Reading an antibody interface with a MarR family regulator

The starting design is an antibody Fv that sits on its target through the heavy-chain CDR loops. The target is a MarR family winged helix-turn-helix transcriptional regulator from the Alteromonas/Salinimonas group. All structures and binding changes here are computed, and none is confirmed by measurement.

Target sequence: MDSEPTCYSETQTTKICRSVIHLRNALVAQLDSSLDACGLTAAQYGVLINLVELKTATPAQLCESLAYDKGAMSRMLKRLESKSLIYKKPQTDGRSFVVALTEQGALQFSQAHKCVTAVFAHCLAPVEPAELTVLDHALSSAMKTF

Starting design: VH: QVQLQQSGAELVRPGTSVKISCKASGYSLLLLQPGWVKQRPGHGLEWIGDILLPIDKTNYNEKFKGKATLTADTSSSTAYMQLSSLTSEDSAVYFCATSVPGGYYWGQGTTLTVSS VL: DIQMTQSSSSFSVSLGDRTTITCKASEDVSNKLAWFQQKPGNAPRLLISGASTLQTGVPSRFSGSGSGKDYTLSITSLQTEDVATYYCQQYYSYPLTFGGGTKLEIK

Predicted complex (target, then binder):
């Protein structure tokens, strides 16, 4: 039987991963409240920020980026289109399309983004800048396994 | 379909500042990502930075931090680059360029000459 | 920073020939690679994005290929209007970086 220096090592990795999950859930709760006041859901915000950055995206690209299934994405894109926040542009192969922001979509996203960044800044305010740099690097490294 | 019209050539003294403009037509500046590129003979093309207004994000090449300041004004549909503390090394042609949905467009270039 | 290397600074080619311009990245850029054409006195023009996606209005004699770190621009049946300098650019990560350029000249 191994000795118990590990009585504190229900491993550091397990504790960190549990904390990430808890932090994610707390952030989502605050984002839902903030984004509701801005007229968007967190999922809709996620689509719009991808389009701000990519200019155009296929539904498949958005599914991959947001970890969404195709059915949920299709319903979300229809909702965004009905709000005049995106438009569809057929591709030359005639079998697929890309989506892009309208000007109204960019404006409404810009307002919502300010709410989102305020939530993130509040959440991370207790963390020292040097610690943020280390955390960012560590999270980025962990994402490479996926 | 997008047109980028840059301000005219500049002849300036060392140690001064200059502000180059890039006016966009055909698309809202909120749908663009105006960026800036330096070209000197023998040095090819150097990316300076870009601005993404909907997220209020400006990205700089580290080489140009402190030298270049990027701004934009949606009401005039104009992006700006200010270059400060000018030296002869800043003499170049400067282009604005942007991605758009389905394309990528360049301004005509602005020649900057820094002469003592 | 990702360095982009175009090993040939110039080629002399005959009209009608096929030519290939290469571009090597110091890191995998995952096909986030563009090719630009620049003629003297003009701004660059986007030819190809995503390593192989031909832009609207660019003649079909232009094509792009490659993956990872190694990319090529091919011009079949070179014409007089193709005499220019060609630049690759990676847009995988900031800062965006260009290759040094490859000038095509008529022999």
């Amino acid at each position: 039987m191994d000795s118990e220096p590990t009585c504190y090592s229900e491993t550091q990795t397990t504790k960190i991963c549990r904390s990430v999950i808890h932090l994610r859930n707390a952030l989502v709760a605050q984002l839902d409240s903030s984004l509701d006041a801005c007229g968007l859901t967190a999922a809709q915000y996620g689509v719009l920020i991808n389009l701000v950055e990519l200019k155009t995206a296929t539904p498949a690209q958005l599914c991959e980026s947001l970890a969404y299934d195709k059915g949920a994405m299709s319903r979300m894109l229809k909702r965004l289109e009905s709000k005049s926040l995106i438009y569809k542009k057929p591709q030359t192969d005639g079998r697929s399309f890309v989506v892009a922001l309208t000007e109204q979509g960019a404006l409404q996203f810009s307002q919502a983004h300010k709410c989102v960044t305020a939530v993130f800044a509040h959440c991370l305010a207790p963390v020292e800048p040097a610690e943020l740099t280390v955390l960012d690097h560590a999270l980025s490294s962990a994402m490479k396994t996926f | 379909q997008v047109q980028l019209q840059q301000s005219g050539a500049e002849l300036v003294r060392p140690g001064t500042s200059v502000k180059i403009s890039c006016k966009a037509s055909g698309y809202s500046l909120l749908l663009l990502q105006p960026g800036w590129v330096k070209q000197r003979p023998g040095h090819g093309l150097e990316w300076i930075g870009d601005i993404l207004l909907p997220i209020d994000k400006t990205n700089y090449n580290e080489k140009f931090k402190g030298k270049a300041t990027l701004t934009a004004d949606t009401s005039s549909s104009t992006a700006y680059m200010q270059l400060s503390s000018l030296t002869s090394e800043d003499s170049a042609v400067y282009f604005c360029a942007t991605s758009v949905p389905g394309g990528y467009y360049w301004g005509q270039g602005t020649t900057l000459t820094v002469s003592s | 920073d990702i360095q982009m290397t175009q090993s040939s600074s110039s080629f002399s080619v005959s009209l009608g020939d096929r030519t290939t311009i290469t571009c090597k990245a110091s890191e995998d850029v995952s096909n986030k690679l563009a090719w630009f054409q620049q003629k003297p006195g003009n701004a660059p023009r986007l030819l190809i994005s995503g390593a192989s996606t031909l832009q609207t209005g660019v003649p079909s004699r232009f094509s792009g290929s490659g993956s990872g770190k190694d990319y090529t621009l091919s011009i079949t049946s070179l014409q007089t209007e193709d005499v220019a300098t060609y630049y690759c650019q990676q847009y995988y990560s900031y800062p965006l970086t260009f290759g040094g350029g490859t000038k095509l000249e008529i022999k």

H: and L: mark the antibody's heavy and light chains, and unprefixed residues belong to the target. Numbering is sequential along each chain rather than following an antibody scheme.

In CDR-H1, H:Ser28 hydrogen-bonds to Glu103, H:Leu30 rests on Leu107, H:Leu31 lies along Leu101, Thr102 and Glu103, and H:Gln33 hydrogen-bonds to the loop residue Lys55. In CDR-H2, H:Leu52, H:Pro54 and H:Ile55 cover a helical surface formed by Val52, Glu53, Phe109 and His113. In CDR-H3, H:Pro101 meets Ala100 on a strand. Each candidate is compared with the parent sequence, the best design up to that point.

Q: H:Ile55 touches Phe109 and His113, H:Ser99 and H:Val100 graze Lys55, and L:Ser93 has no steady contact. What do H:Ile55 to Lys, H:Ser99 to Pro, H:Val100 to Ala and L:Ser93 to Ala do to affinity?

A: They lower predicted affinity sharply, and the parent stays. No reliable pose emerges, so any explanation is inference, but a charged lysine probably suits the Phe109 surface poorly.

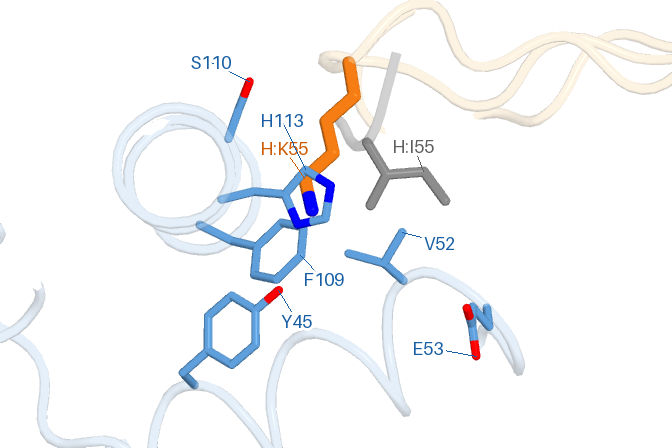
H:Ile55 to Lys, overlaid on the parent's pose near Phe109 and His113, with the old side chain gray, the new one orange and target residues blue. Only one of the repeated predictions is pictured each time, with dashes for its possible hydrogen bonds; some don't hold up in repeat predictions, and the text doesn't count them.

Q: H:Leu31 lies along Leu101, Thr102 and Glu103, and H:Ser99 skims Lys55. With H:Leu31 to Met and H:Ser99 to Gly, which way does binding move?

A: Steeply downward in the prediction, with no dependable pose, so neither is kept. Methionine may fit less snugly, or glycine may loosen CDR-H3.

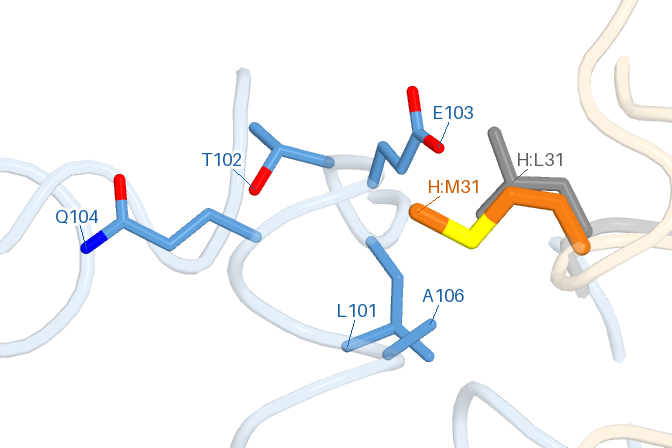
H:Leu31 to Met, overlaid on the parent's pose beside Leu101, Thr102 and Glu103.

Q: H:Leu32 has no steady contact, and H:Gly102 brushes Thr56 and Lys89. Before I order H:Leu32 to Trp with H:Gly102 to Leu, do they hurt binding?

A: Yes, predicted binding suffers badly, and the parent stands. The pose is uncertain and the old contacts explain little, though added bulk could distort either loop.

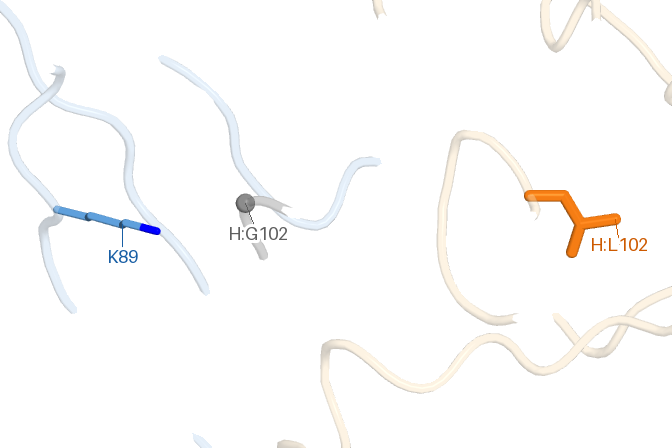
H:Gly102 to Leu, overlaid on the parent's pose near Lys89.

Q: H:Tyr27 grazes Tyr87, H:Leu31 covers Leu101 through Glu103, H:Leu52 sits on Val52 and Glu53, and H:Gly102 brushes Thr56 and Lys89. What do H:Tyr27 to Lys, H:Leu31 to His, H:Leu52 to Lys and H:Gly102 to Lys do to affinity?

A: They greatly lower predicted affinity and are dropped. The antibody cannot be placed reliably, perhaps because the added positive charge is unwelcome near Lys55 and Lys89.

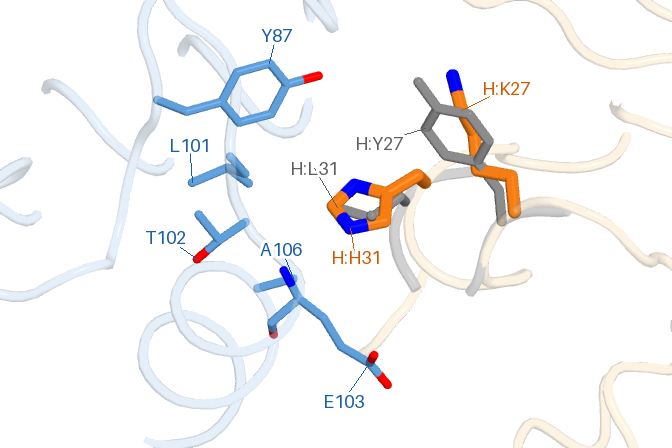
H:Leu31 to His and H:Tyr27 to Lys, overlaid on the parent's pose near Tyr87, Leu101 and Glu103.

Q: H:Leu31 contacts Leu101 through Glu103, and H:Leu52 contacts Val52 and Glu53. Which direction does binding take with H:Leu31 to Phe and H:Leu52 to Gln?

A: Far downward, as computed, leaving the parent in place and the pose in doubt. The ring may be too broad for the space beside Leu101, although the glutamine could equally be responsible.

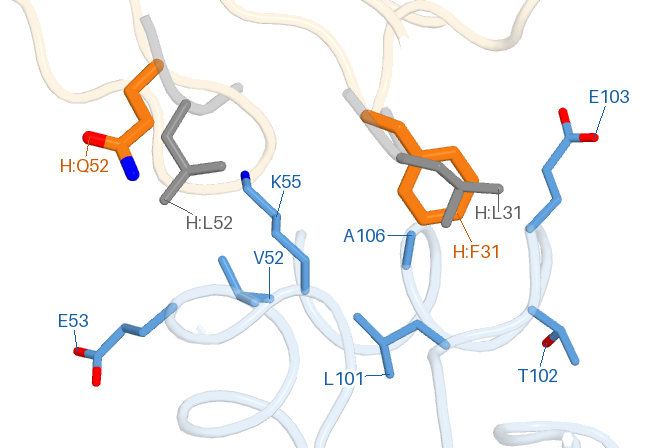
H:Leu31 to Phe and H:Leu52 to Gln, with Val52, Glu53, Leu101 and Glu103.

Q: H:Tyr27 skims Tyr87, H:Leu30 rests on Leu107, and H:Leu52 meets Val52 and Glu53. Would H:Tyr27 to Phe, H:Leu30 to Tyr and H:Leu52 to Ile harm binding?

A: Yes, severely in the model, and none is retained. No convincing pose remains. Tyrosine may crowd the Leu107 helix, suggesting that shape matters as well as hydrophobicity.

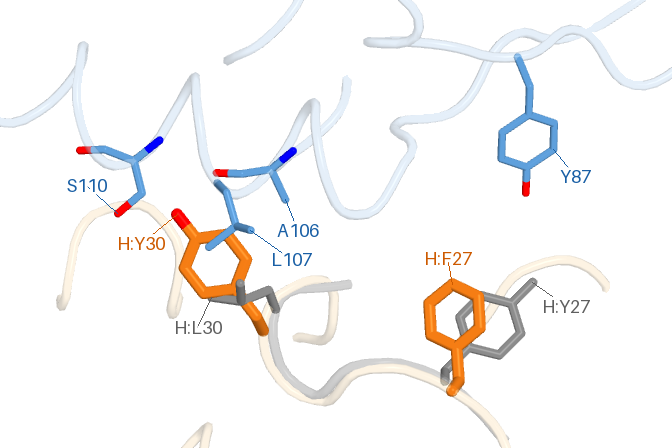
H:Leu30 to Tyr and H:Tyr27 to Phe, overlaid on the parent's pose near Leu107 and Tyr87.

Q: H:Leu52 sits on Val52 and Glu53, H:Ile55 on Phe109 and His113, and H:Val100 grazes Lys55. How do H:Leu52 to Asn, H:Ile55 to Leu and H:Val100 to Ala affect affinity?

A: They raise predicted affinity, and this candidate becomes the parent. H:Asn52 hydrogen-bonds to the Val52 backbone, while H:Leu55 keeps Phe109 and His113 and also reaches Ile49, Val52 and Glu53. H:Ala100 still grazes Lys55, and H:Tyr27 gains a hydrogen bond to Tyr87. Leucine branches farther from the backbone than isoleucine, which may let it span both helices, though no mutation can be credited alone.

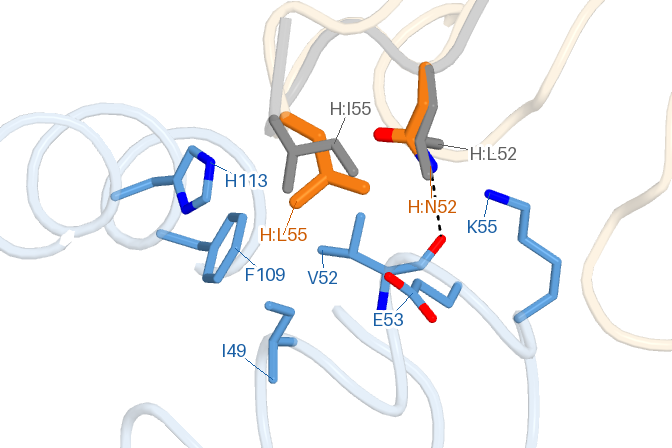
H:Ile55 to Leu and H:Leu52 to Asn, with Ile49, Val52, Glu53, Phe109 and His113.

Q: H:Leu31 now touches Leu101 and Thr102, H:Pro54 touches Val52 and Phe109, H:Leu55 spans both helices, and H:Gly102 brushes Thr56 and Lys89. Where does binding go with H:Leu31 to Trp, H:Pro54 to Phe, H:Leu55 to Phe and H:Gly102 to Ala?

A: Sharply downward in the prediction, so the parent is unchanged. There is no trustworthy pose, and the large rings plausibly overfill sites that fit aliphatic side chains.

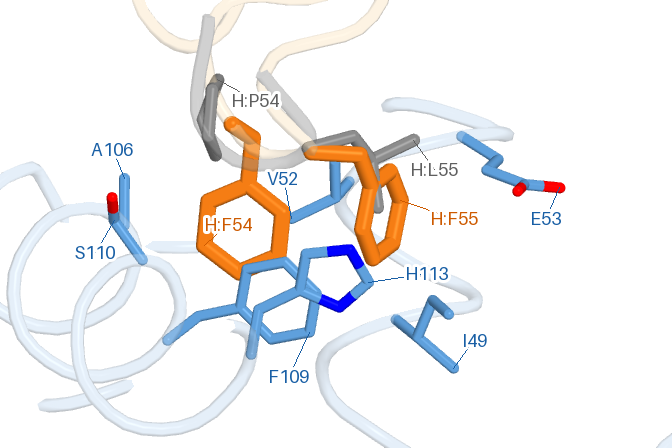
H:Leu55 to Phe and H:Pro54 to Phe, overlaid on the parent's pose near Val52, Phe109 and His113.

Q: H:Leu31 lies against Leu101 and Thr102, while H:Thr58 has no steady contact. Before I order H:Leu31 to Ile with H:Thr58 to Ile, should I expect weaker binding?

A: No, they are predicted to help, and both enter the parent. H:Ile31 keeps Leu101 and makes a backbone hydrogen bond to Lys55, although H:Asn52 loses its bond to Val52. Isoleucine may reposition CDR-H1 favorably, but an indirect contribution from H:Ile58, which stays off the target, cannot be excluded.

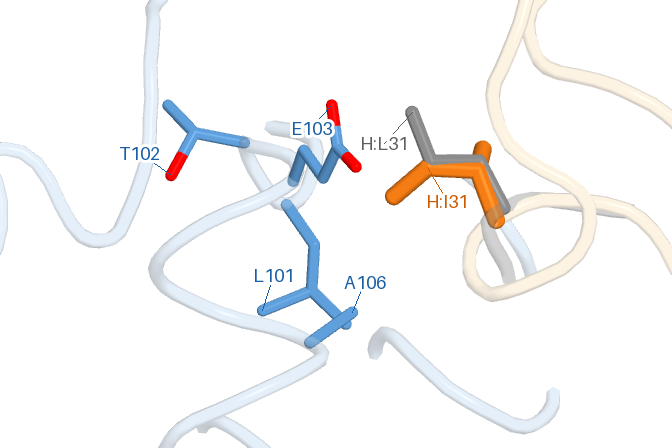
H:Leu31 to Ile beside Leu101, Thr102 and Glu103.

Q: H:Ile31 engages Lys55 and Leu101, H:Leu55 spans the helices, H:Gly102 brushes Thr56 and Lys89, and L:Val29 has no steady contact. What do H:Ile31 to Leu, H:Leu55 to Met, H:Gly102 to Asp and L:Val29 to Ile do to affinity?

A: Nothing meaningful; predicted affinity holds steady and the parent stays. H:Leu31 trades the Lys55 bond for contact with Thr102 and Glu103, and H:Met55 keeps all of leucine's partners except Glu53. H:Asp102 only grazes Lys89, and L:Ile29 remains off the target. Methionine seems an acceptable flexible substitute, though gains and losses may cancel.

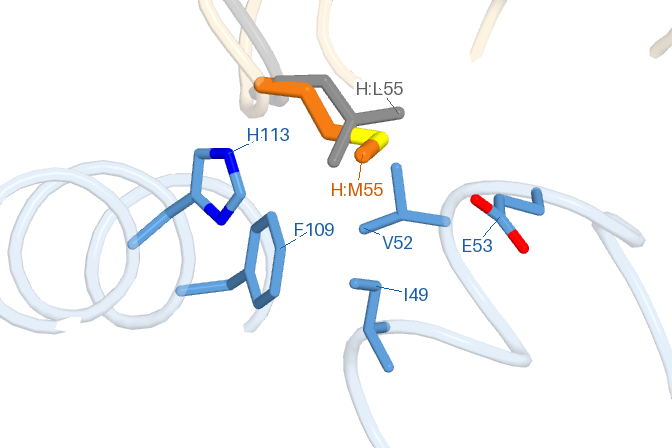
H:Leu55 to Met among Ile49, Val52, Glu53, Phe109 and His113.

Q: H:Ile31 engages Lys55 and Leu101, H:Leu32 grazes Lys55, H:Ser99 now presses against it, and H:Gly102 skims Thr56 and Lys89. Which way does binding shift with H:Ile31 to His, H:Leu32 to Val, H:Ser99 to Pro and H:Gly102 to Asp?

A: Far downward, as modelled, and the candidate is set aside without a credible pose. A polar ring may be a poor replacement for isoleucine against Leu101.

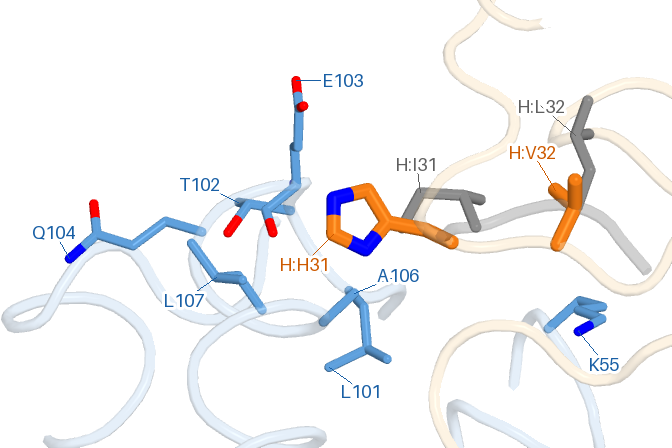
H:Ile31 to His and H:Leu32 to Val, overlaid on the parent's pose near Lys55 and Leu101.

Q: H:Tyr27 hydrogen-bonds to Tyr87, and H:Leu30 rests on Leu107. Do H:Tyr27 to Phe and H:Leu30 to Ile hurt binding?

A: Yes, predicted binding suffers heavily, so the parent holds. H:Phe27, lacking the hydroxyl, merely grazes Tyr87. H:Ile30 touches both Ala106 and Leu107, but H:Leu55 loses Glu53. The missing hydrogen bond and a shifted fit are both plausible causes.

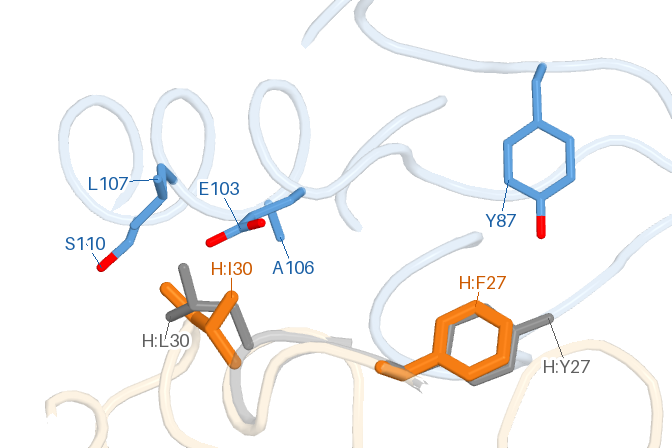
H:Leu30 to Ile and H:Tyr27 to Phe, with Tyr87, Ala106 and Leu107.

Q: H:Ser28 now lies against Glu103, and H:Leu30 against Leu107. What do H:Ser28 to Asn and H:Leu30 to Ile do to affinity?

A: They lower predicted affinity greatly, and neither is kept. H:Asn28 adds a backbone hydrogen bond to Glu103 and H:Ile30 again adds Ala106, but H:Ile31 loses Lys55 and Leu101, and H:Ser99 loses its close contact with Lys55. Local gains appear to cost neighboring contacts. H:Ile30, shared with the previous candidate, is a suspect but is never tested alone.

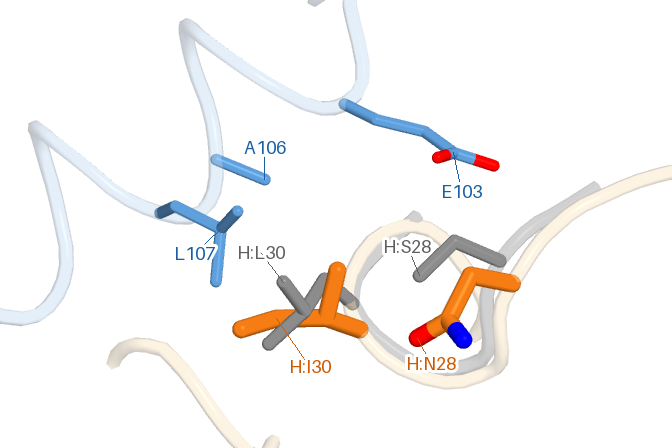
H:Leu30 to Ile and H:Ser28 to Asn beside Glu103, Ala106 and Leu107.

Q: H:Ile31 engages Lys55 and Leu101. Lighter contacts link H:Asn52 to Val52 and Lys55, H:Leu53 to Ser110, and H:Gly102 to Thr56 and Lys89. Which direction does binding take with H:Ile31 to Val, H:Asn52 to Asp, H:Leu53 to Phe and H:Gly102 to Phe?

A: Strongly downward in the prediction, with the pose unresolved, so the parent remains. Valine may be too short, aspartate may be repelled by Glu53, or the rings may crowd their loops.

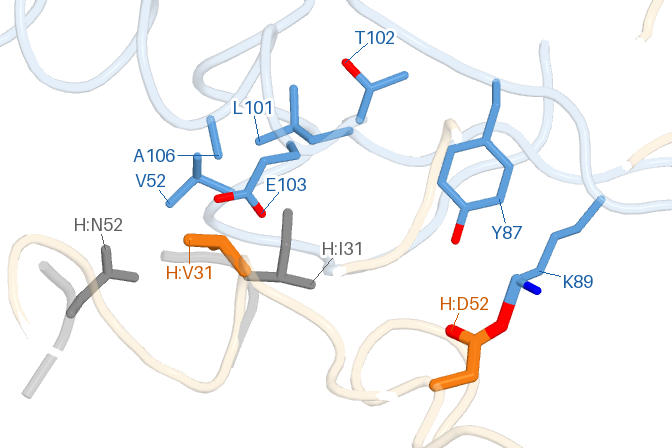
H:Ile31 to Val and H:Asn52 to Asp, with Val52, Leu101 and Glu103.

Q: H:Gln33 hydrogen-bonds to Lys55, H:Ser99 presses against it, H:Gly102 brushes Thr56 and Lys89, and L:Val29 has no steady contact. Before I order H:Gln33 to Asp, H:Ser99 to Pro, H:Gly102 to Asp and L:Val29 to Ile, do they hurt binding?

A: No, they help predicted binding, and all four join the parent. H:Asp33 forms a salt bridge with Lys55, and H:Pro99 sits against the same lysine. H:Asp102 grazes Lys89, while L:Ile29 stays off the target. H:Asn52 regains its bond to the Val52 backbone, and H:Pro101 gains a backbone hydrogen bond to Lys89. Charge pairing is a likely contributor, and proline may stiffen CDR-H3. Since H:Pro99 and H:Asp102 also appear in much weaker-scoring candidates, their value probably depends on context.

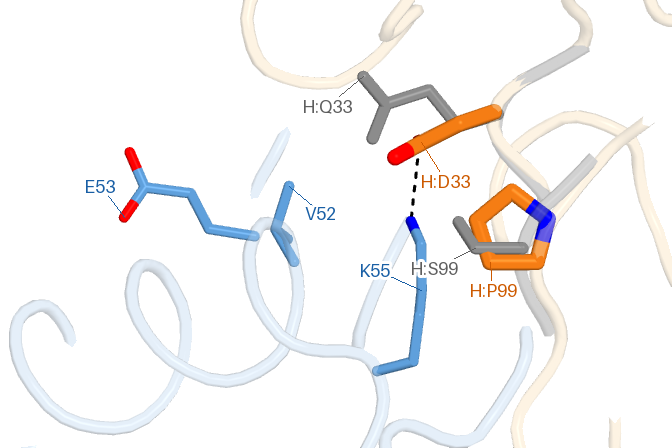
H:Gln33 to Asp and H:Ser99 to Pro near Val52, Glu53 and Lys55.

Q: H:Leu30 rests on Leu107, H:Ala100 grazes Lys55, and H:Asp102 grazes Lys89. What do H:Leu30 to Asp, H:Ala100 to Tyr and H:Asp102 to Glu do to affinity?

A: They lower predicted affinity drastically and are discarded. No pose is dependable, but a carboxylate against hydrophobic Leu107, close to acidic Glu103, is a likely liability.

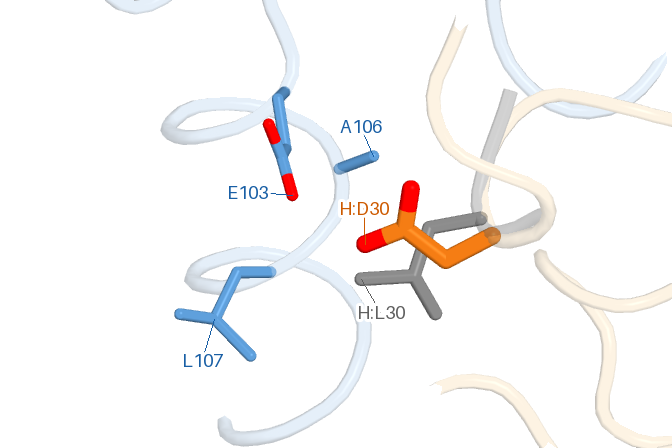
H:Leu30 to Asp, overlaid on the parent's pose near Glu103, Ala106 and Leu107.

Q: H:Asp33 forms a salt bridge with Lys55, and H:Asn52 hydrogen-bonds to the Val52 backbone. Which way does binding move with H:Asp33 to Gln and H:Asn52 to Asp?

A: Steeply downward, as computed, and the parent stays. H:Gln33 only skims Lys55, and H:Asp52 only skims Val52. Aspartate lacks the amide that can donate to a backbone carbonyl. Because earlier parents tolerate H:Gln33, the loss probably reflects more than the missing salt bridge.

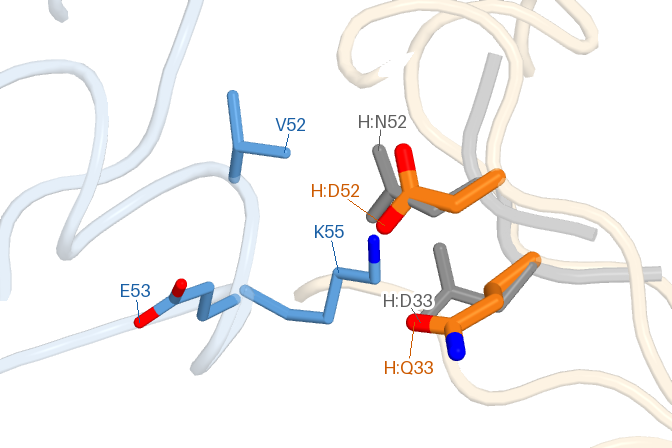
H:Asp33 to Gln and H:Asn52 to Asp beside Val52, Glu53 and Lys55.

The best design is the parent that introduces H:Asp33. It has a confidently modelled interface and is predicted to bind far better than the start. It carries H:Leu31 to Ile, H:Gln33 to Asp, H:Leu52 to Asn, H:Ile55 to Leu, H:Thr58 to Ile, H:Ser99 to Pro, H:Val100 to Ala, H:Gly102 to Asp and L:Val29 to Ile.

Final design: VH: QVQLQQSGAELVRPGTSVKISCKASGYSLLILDPGWVKQRPGHGLEWIGDINLPLDKINYNEKFKGKATLTADTSSSTAYMQLSSLTSEDSAVYFCATPAPDGYYWGQGTTLTVSS VL: DIQMTQSSSSFSVSLGDRTTITCKASEDISNKLAWFQQKPGNAPRLLISGASTLQTGVPSRFSGSGSGKDYTLSITSLQTEDVATYYCQQYYSYPLTFGGGTKLEIK

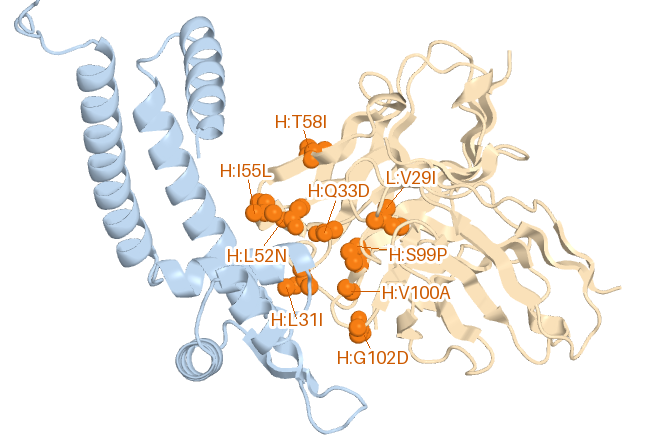
The final complex, with the target pale blue, the binder pale orange and side chains that differ from the start as orange spheres.

For this target, the predictions favor aliphatic side chains of the proper shape on its hydrophobic surfaces: H:Leu30 on Leu107, H:Ile31 on Leu101, H:Pro54 on Val52, Phe109 and Ser110, and H:Leu55, or perhaps methionine, across Ile49, Val52, Phe109 and His113. They favor surrounding Lys55 with an acidic H:Asp33, the H:Ile31 backbone and H:Pro99. A neutral amide at H:Asn52 suits the Val52 backbone, small H:Ser28 sits on Glu103, and H:Pro101 engages Ala100 and Lys89.

The predictions disfavor candidates with aromatic rings or charges at those hydrophobic positions, added lysines, aspartate replacing H:Asn52, or replacements for H:Leu30 or H:Tyr27. Since every candidate changes several residues at once, each single-position preference remains an inference.